# Side-chain swaps in an antibody Fv against TusB

The target is protein TusB from Yersinia pestis.

Target sequence: MLYTVSHSPYHCDLSALLRLATSEDDILLLQDGVIAALKESETLKLLLNNPASLFVLEDDVIARGLVGQISDNATLISYTHFVDLTLRHQQQLAW

Starting Fv, numbered sequentially along each chain: VH: QVQLVQSGAEVKKPGASVKVSCKAFGYDFTDYAIHWVRQAPGQGLEWVGWIYPSSGYANYAQKFQGRVTMTRDTSISTAYMELSRLRSDDTAVYYCARGDWLYLAFDIWGQGTMVTVSS VL: DIQMTQSPSSVSASVGDRVTIACRASESVFNKLNWYQQRPGKAPQLLIYAADKLASGVPSRFSGSGSGTDFTLTINSLQPEDFATYYCQQTKITPYTFGGGTKLEIK

All structures and binding effects here are computed predictions, not measurements.

## Variant 1

Together, heavy-chain p.Asp28Thr, p.Tyr57Arg and p.Leu104Pro have a roughly neutral influence on predicted binding. Heavy-chain Tyr57 rests against target Gly68 and hydrogen-bonds to target Asp72. Arginine instead forms a salt bridge with Asp72, bonds to the target backbone at Ile70 and touches target Leu76, so it may be a comparable way to fill this site. Heavy-chain positions 28 and 104 make no lasting contact before or after. The starting design remains the parent sequence.

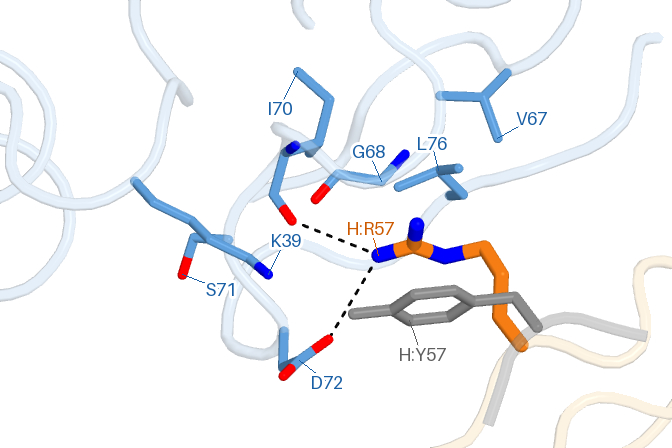
Heavy-chain p.Tyr57Arg near target Gly68, Ile70, Asp72 and Leu76, with the old side chain gray, the new one orange and target residues blue. In every panel, a dashed line is a polar contact in that particular model; the text counts only contacts that most of the models share.

## Variant 2

Against TusB, the heavy-chain p.Trp101Asn variant is predicted to perform slightly worse than the parent sequence. In CDR-H3, tryptophan covers a partly hydrophobic patch of target Phe55, Ile77, His81, Asp84 and Leu85. Asparagine retains only His81, adding a hydrogen bond to it. New contacts from heavy-chain Tyr52 to target Leu76 and heavy-chain Leu102 to target Asp84 may cushion the loss. The swap is dropped.

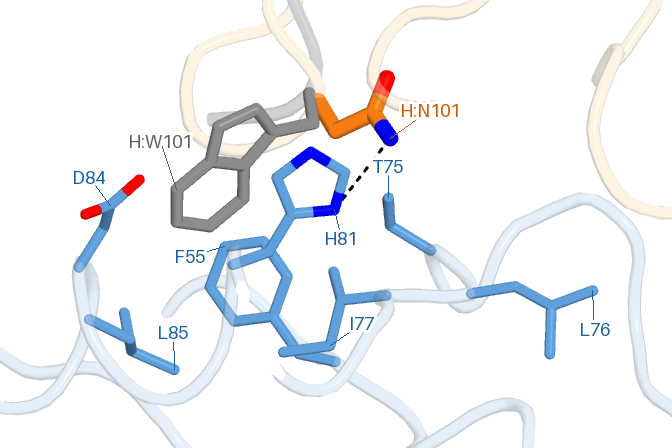
Heavy-chain p.Trp101Asn beside target Phe55, Ile77, His81, Asp84 and Leu85.

## Variant 3

The variant combining heavy-chain p.Tyr57Arg and light-chain p.Phe30Met shows essentially unchanged predicted binding. Arginine again pairs with target Asp72 and bonds to nearby target backbone, but approaches the like-charged target Lys39. Methionine preserves phenylalanine's contacts with target Asn49, Asn50 and Pro51, although light-chain Lys32 disengages. Gains and losses plausibly cancel, and neither swap is kept.

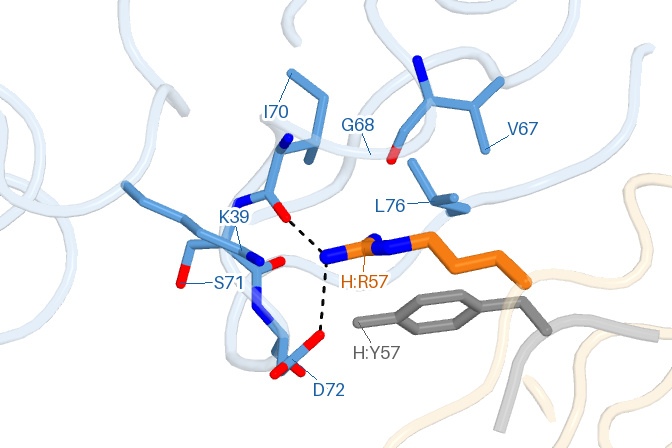
Heavy-chain p.Tyr57Arg among target Lys39, Val67, Ile70, Ser71 and Asp72.

## Variant 4

The mutant carrying heavy-chain p.Trp101Ser with light-chain p.Lys32Ile and p.Ile93Ser is expected to bind far less avidly than the parent sequence. The swaps remove the tryptophan's broad packing, the lysine's hydrogen bond to the target Pro51 backbone and the isoleucine's contact with target Asn73. The Fv cannot be placed reliably, so its new contacts are unknown and no single swap can be blamed. All are discarded.

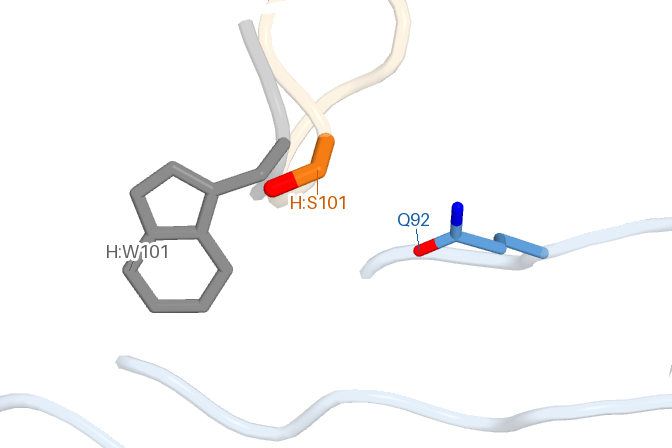
Heavy-chain p.Trp101Ser near target Gln92, with the old binder overlaid on the new pose.

## Variant 5

Light-chain p.Phe30Val seems to hurt binding in the model. Phenylalanine lies along the target's Asn49, Asn50 and Pro51, whereas valine reaches only Pro51. Light-chain Lys32 also loses its contacts, but that happens in variant 3 without a net penalty. The short, branched side chain's limited reach is therefore the likelier cause, and phenylalanine stays.

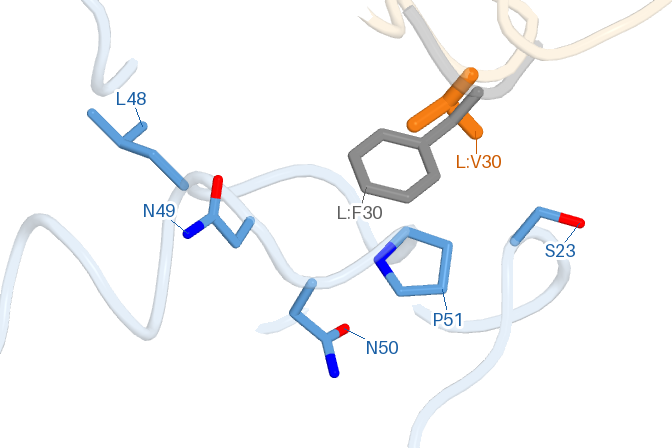
Light-chain p.Phe30Val beside target Asn49, Asn50 and Pro51.

## Variant 6

With heavy-chain p.Leu102Gln and light-chain p.Phe30His and p.Thr94Glu, computed binding is far weaker than for the parent sequence. Beforehand, the leucine sits against target Phe55 and Arg88, the phenylalanine covers target Asn49 to Pro51, and the threonine's backbone bonds to target Asn73. Added polarity at these sites may be costly, but no dependable arrangement of the complex emerges to confirm this. The parent sequence stands.

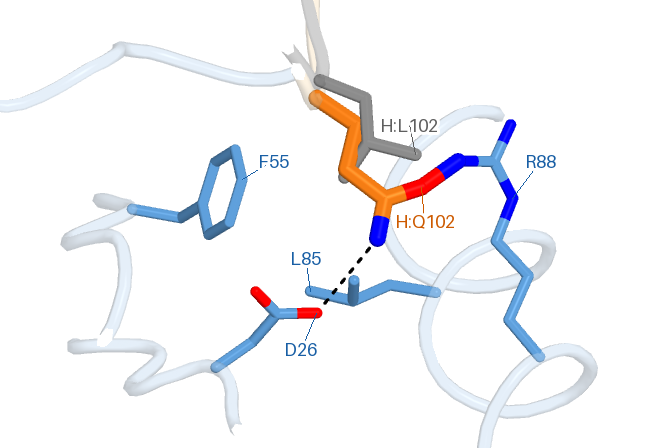
Heavy-chain p.Leu102Gln with target Asp26, Phe55, Leu85 and Arg88.

## Variant 7

Combining heavy-chain p.Leu102Asp and p.Tyr103Thr with light-chain p.Ile93Ser is predicted to disfavor binding strongly. The swaps replace the leucine against target Phe55, the tyrosine hydrogen-bonded to target Arg88 and the isoleucine against target Asn73. Burying a carboxylate beside Phe55 is plausibly unfavorable, although the Fv's placement is uncertain and the effects cannot be separated. None is retained.

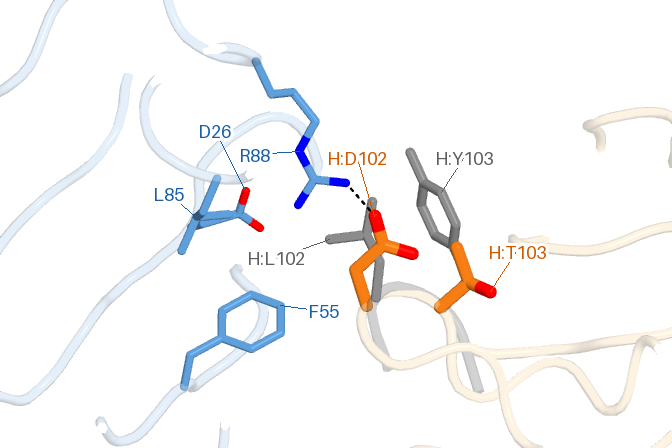
Heavy-chain p.Leu102Asp and p.Tyr103Thr with target Asp26, Phe55, Leu85 and Arg88.

## Variant 8

Against TusB, the variant with heavy-chain p.Tyr52Asn and p.Trp101Thr plus light-chain p.Lys92Tyr is predicted to perform far worse than the parent sequence. The original tyrosine and lysine only graze the target, while the tryptophan packs broadly. Losing tryptophan costs little in variant 2, so threonine itself or the accompanying swaps probably contribute. The modelled complex is too uncertain to say which, and the swaps are dropped.

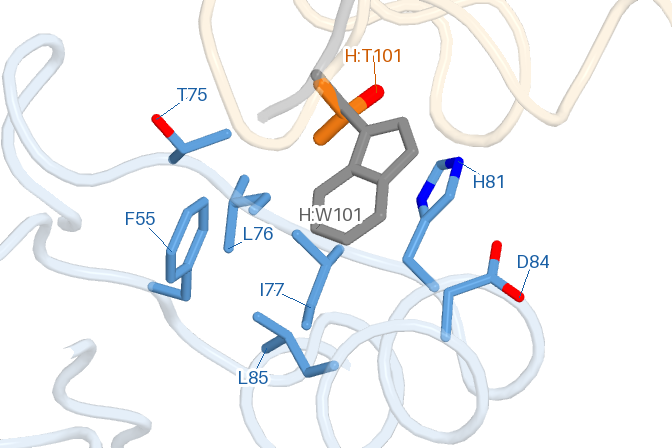
Heavy-chain p.Trp101Thr beside target Phe55, Ile77, His81 and Leu85.

## Variant 9

The heavy-chain p.Ser54Arg, p.Leu102Tyr and p.Tyr103Gly variant shows improved predicted binding. Serine only brushes target Glu58, whereas arginine lies against it and forms a salt bridge. The new tyrosine keeps leucine's contacts with target Phe55 and Arg88, adds target Leu85 and hydrogen-bonds to target Asp26. Glycine gives up a hydrogen bond to Arg88 but may let CDR-H3 settle differently. Heavy-chain Asp31 and Tyr32 also gain packing against target His81. No swap can be credited individually, and this variant becomes the parent sequence.

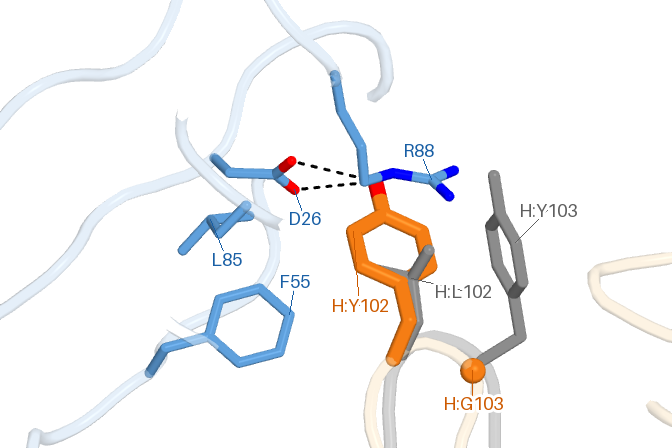
Heavy-chain p.Leu102Tyr and p.Tyr103Gly with target Asp26, Phe55, Leu85 and Arg88.

## Variant 10

The mutant with heavy-chain p.Asp31Asn and light-chain p.Asn31Lys is expected to bind slightly less avidly than the parent sequence. The new heavy-chain asparagine still touches target His81 but lacks aspartate's hydrogen bonds to target Ser78 and, through its own backbone, His81. The light-chain lysine reaches target Ser23 from a previously unengaged position, apparently without compensating. Neither swap is kept.

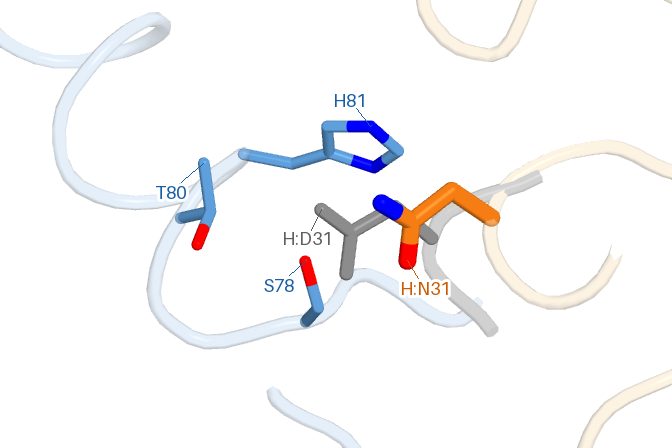
Heavy-chain p.Asp31Asn near target Ser78, Thr80 and His81.

## Variant 11

On its own, heavy-chain p.Asp31Asn seems to hurt modelled binding slightly. The same hydrogen bonds disappear, and heavy-chain Tyr52 shifts from target Leu76 to Glu58. This swap alone could thus account for variant 10, perhaps because a carboxylate accepts the hydrogen bond from target Ser78 better than an amide does. Aspartate stays.

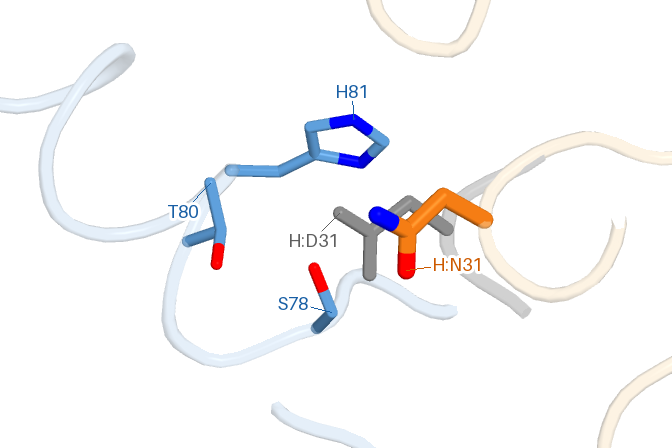
Heavy-chain p.Asp31Asn alongside target Ser78, Thr80 and His81.

## Variant 12

With heavy-chain p.Arg54Leu and p.Trp101Asn, predicted binding is slightly stronger than for the parent sequence. Leucine forfeits the salt bridge but still rests on target Glu58 and adds hydrophobic contact with target Ile62. Asparagine trades tryptophan's wide coverage for contact with target Ile77 and a hydrogen bond to target His81. Because p.Trp101Asn alone is slightly unfavorable in variant 2, the gain may reflect the leucine or the altered CDR-H3 surroundings. Both swaps enter the parent sequence.

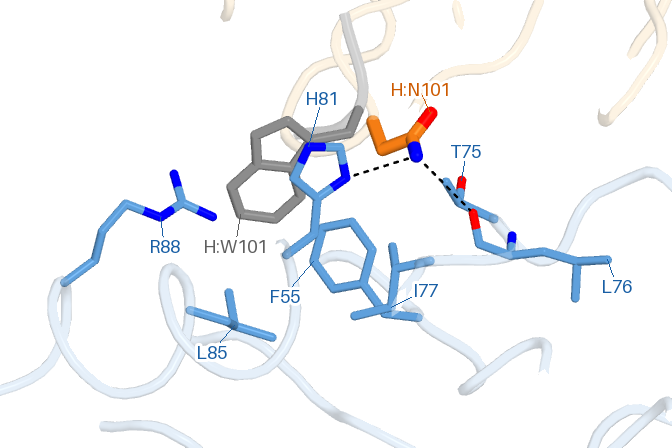
Heavy-chain p.Trp101Asn among target Phe55, Ile77, His81, Leu85 and Arg88.

## Variant 13

Heavy-chain p.Tyr57Thr, within CDR-H2, is predicted to disfavor binding. Tyrosine lies against target Val67 and Gly68 and hydrogen-bonds to target Asp72 and the Ile70 backbone. Threonine only skims the surface and loses these bonds. Since arginine is tolerated here in variants 1 and 3, the site probably needs a long side chain with a hydrogen-bonding tip. Tyrosine is retained.

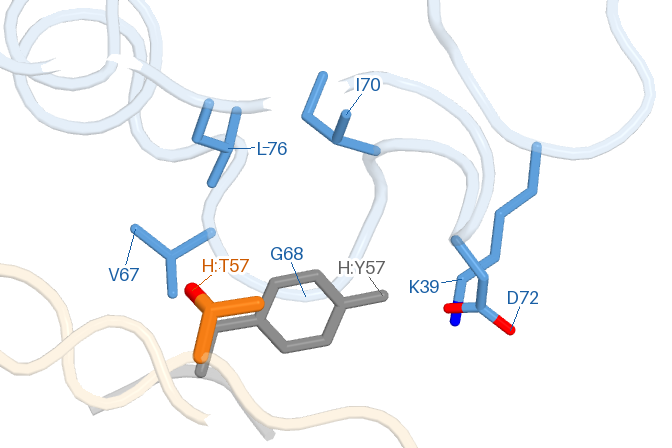
Heavy-chain p.Tyr57Thr near target Val67, Gly68, Ile70 and Asp72.

## Variant 14

Against TusB, the heavy-chain p.Tyr102Leu variant is predicted to perform better than the parent sequence. In the parent, the tyrosine bonds to target Asp84 and touches target Leu85 and Arg88, but no longer engages target Phe55. Restoring leucine recovers Phe55 and keeps Leu85, suggesting that nonpolar fit outweighs the hydrogen bond in this version of the loop. The swap is carried forward.

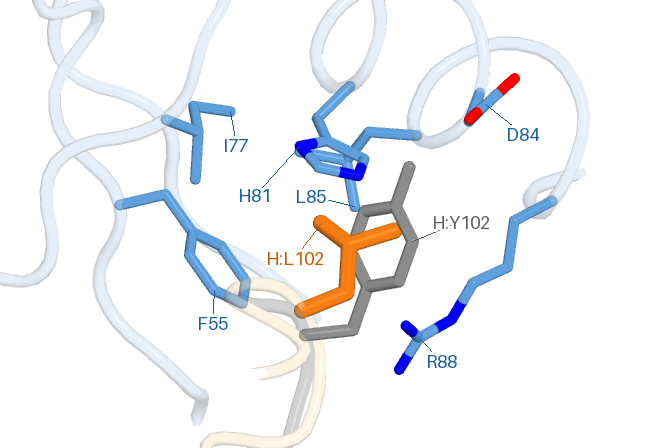
Heavy-chain p.Tyr102Leu beside target Phe55, Asp84, Leu85 and Arg88.

## Variant 15

The heavy-chain p.Leu54Arg and p.Leu102Tyr variant shows reduced predicted binding. Arginine keeps the contacts with target Glu58 and Ile62 and adds a salt bridge to target Asp59. Tyrosine bonds to the target Leu85 backbone but misses target Phe55, while light-chain Asp52 approaches the like-charged target Glu24. Variant 14 points to tyrosine as a likely contributor, leaving arginine's effect unresolved. Neither swap is kept.

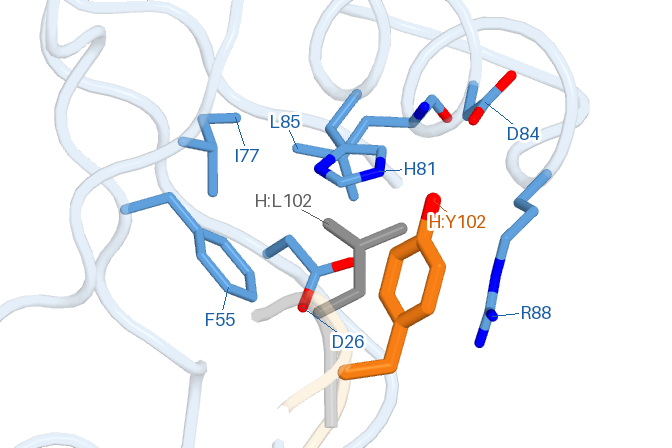
Heavy-chain p.Leu102Tyr beside target Phe55, Leu85 and Arg88.

## Final design

The best design is variant 14: VH: QVQLVQSGAEVKKPGASVKVSCKAFGYDFTDYAIHWVRQAPGQGLEWVGWIYPLSGYANYAQKFQGRVTMTRDTSISTAYMELSRLRSDDTAVYYCARGDNLGLAFDIWGQGTMVTVSS VL: DIQMTQSPSSVSASVGDRVTIACRASESVFNKLNWYQQRPGKAPQLLIYAADKLASGVPSRFSGSGSGTDFTLTINSLQPEDFATYYCQQTKITPYTFGGGTKLEIK

It differs from the start by heavy-chain p.Ser54Leu, p.Trp101Asn and p.Tyr103Gly. Its predicted binding is far better than the starting design's, and its interface is modelled with moderate confidence.

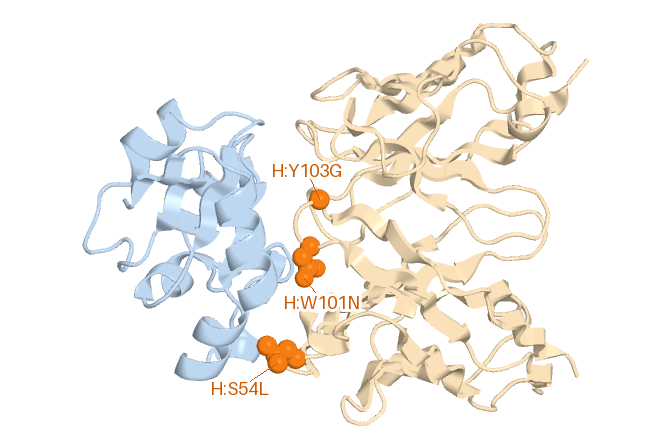
The whole final complex, with the target pale blue, the binder pale orange and side chains that differ from the start as orange spheres.

## What the predictions favor against TusB

In the heavy chain, single swaps support leucine at 102 against target Phe55 and Leu85, a long hydrogen-bond donor at 57 reaching target Ile70 and Asp72, and, more mildly, aspartate at 31 beside target Ser78. Heavy-chain Leu54 against target Glu58 and Ile62, heavy-chain Asn101 beside target Leu76 and Ile77, and heavy-chain Gly103 are supported only in combinations.

In the light chain, the predictions favor a large nonpolar residue at 30, spanning target Asn49 to Pro51. The best design also keeps light-chain Lys32 against target Pro51 and Ser53, and light-chain Ile93 and Thr94 against target Asn73, though none is tested alone.

The predictions argue against shortening heavy-chain 57 or light-chain 30, and against trading contact with target Phe55 for a hydrogen bond at heavy-chain 102. The largest predicted losses come from combinations that put small or polar residues at heavy-chain 101 or 102 while also altering light-chain CDR-L3.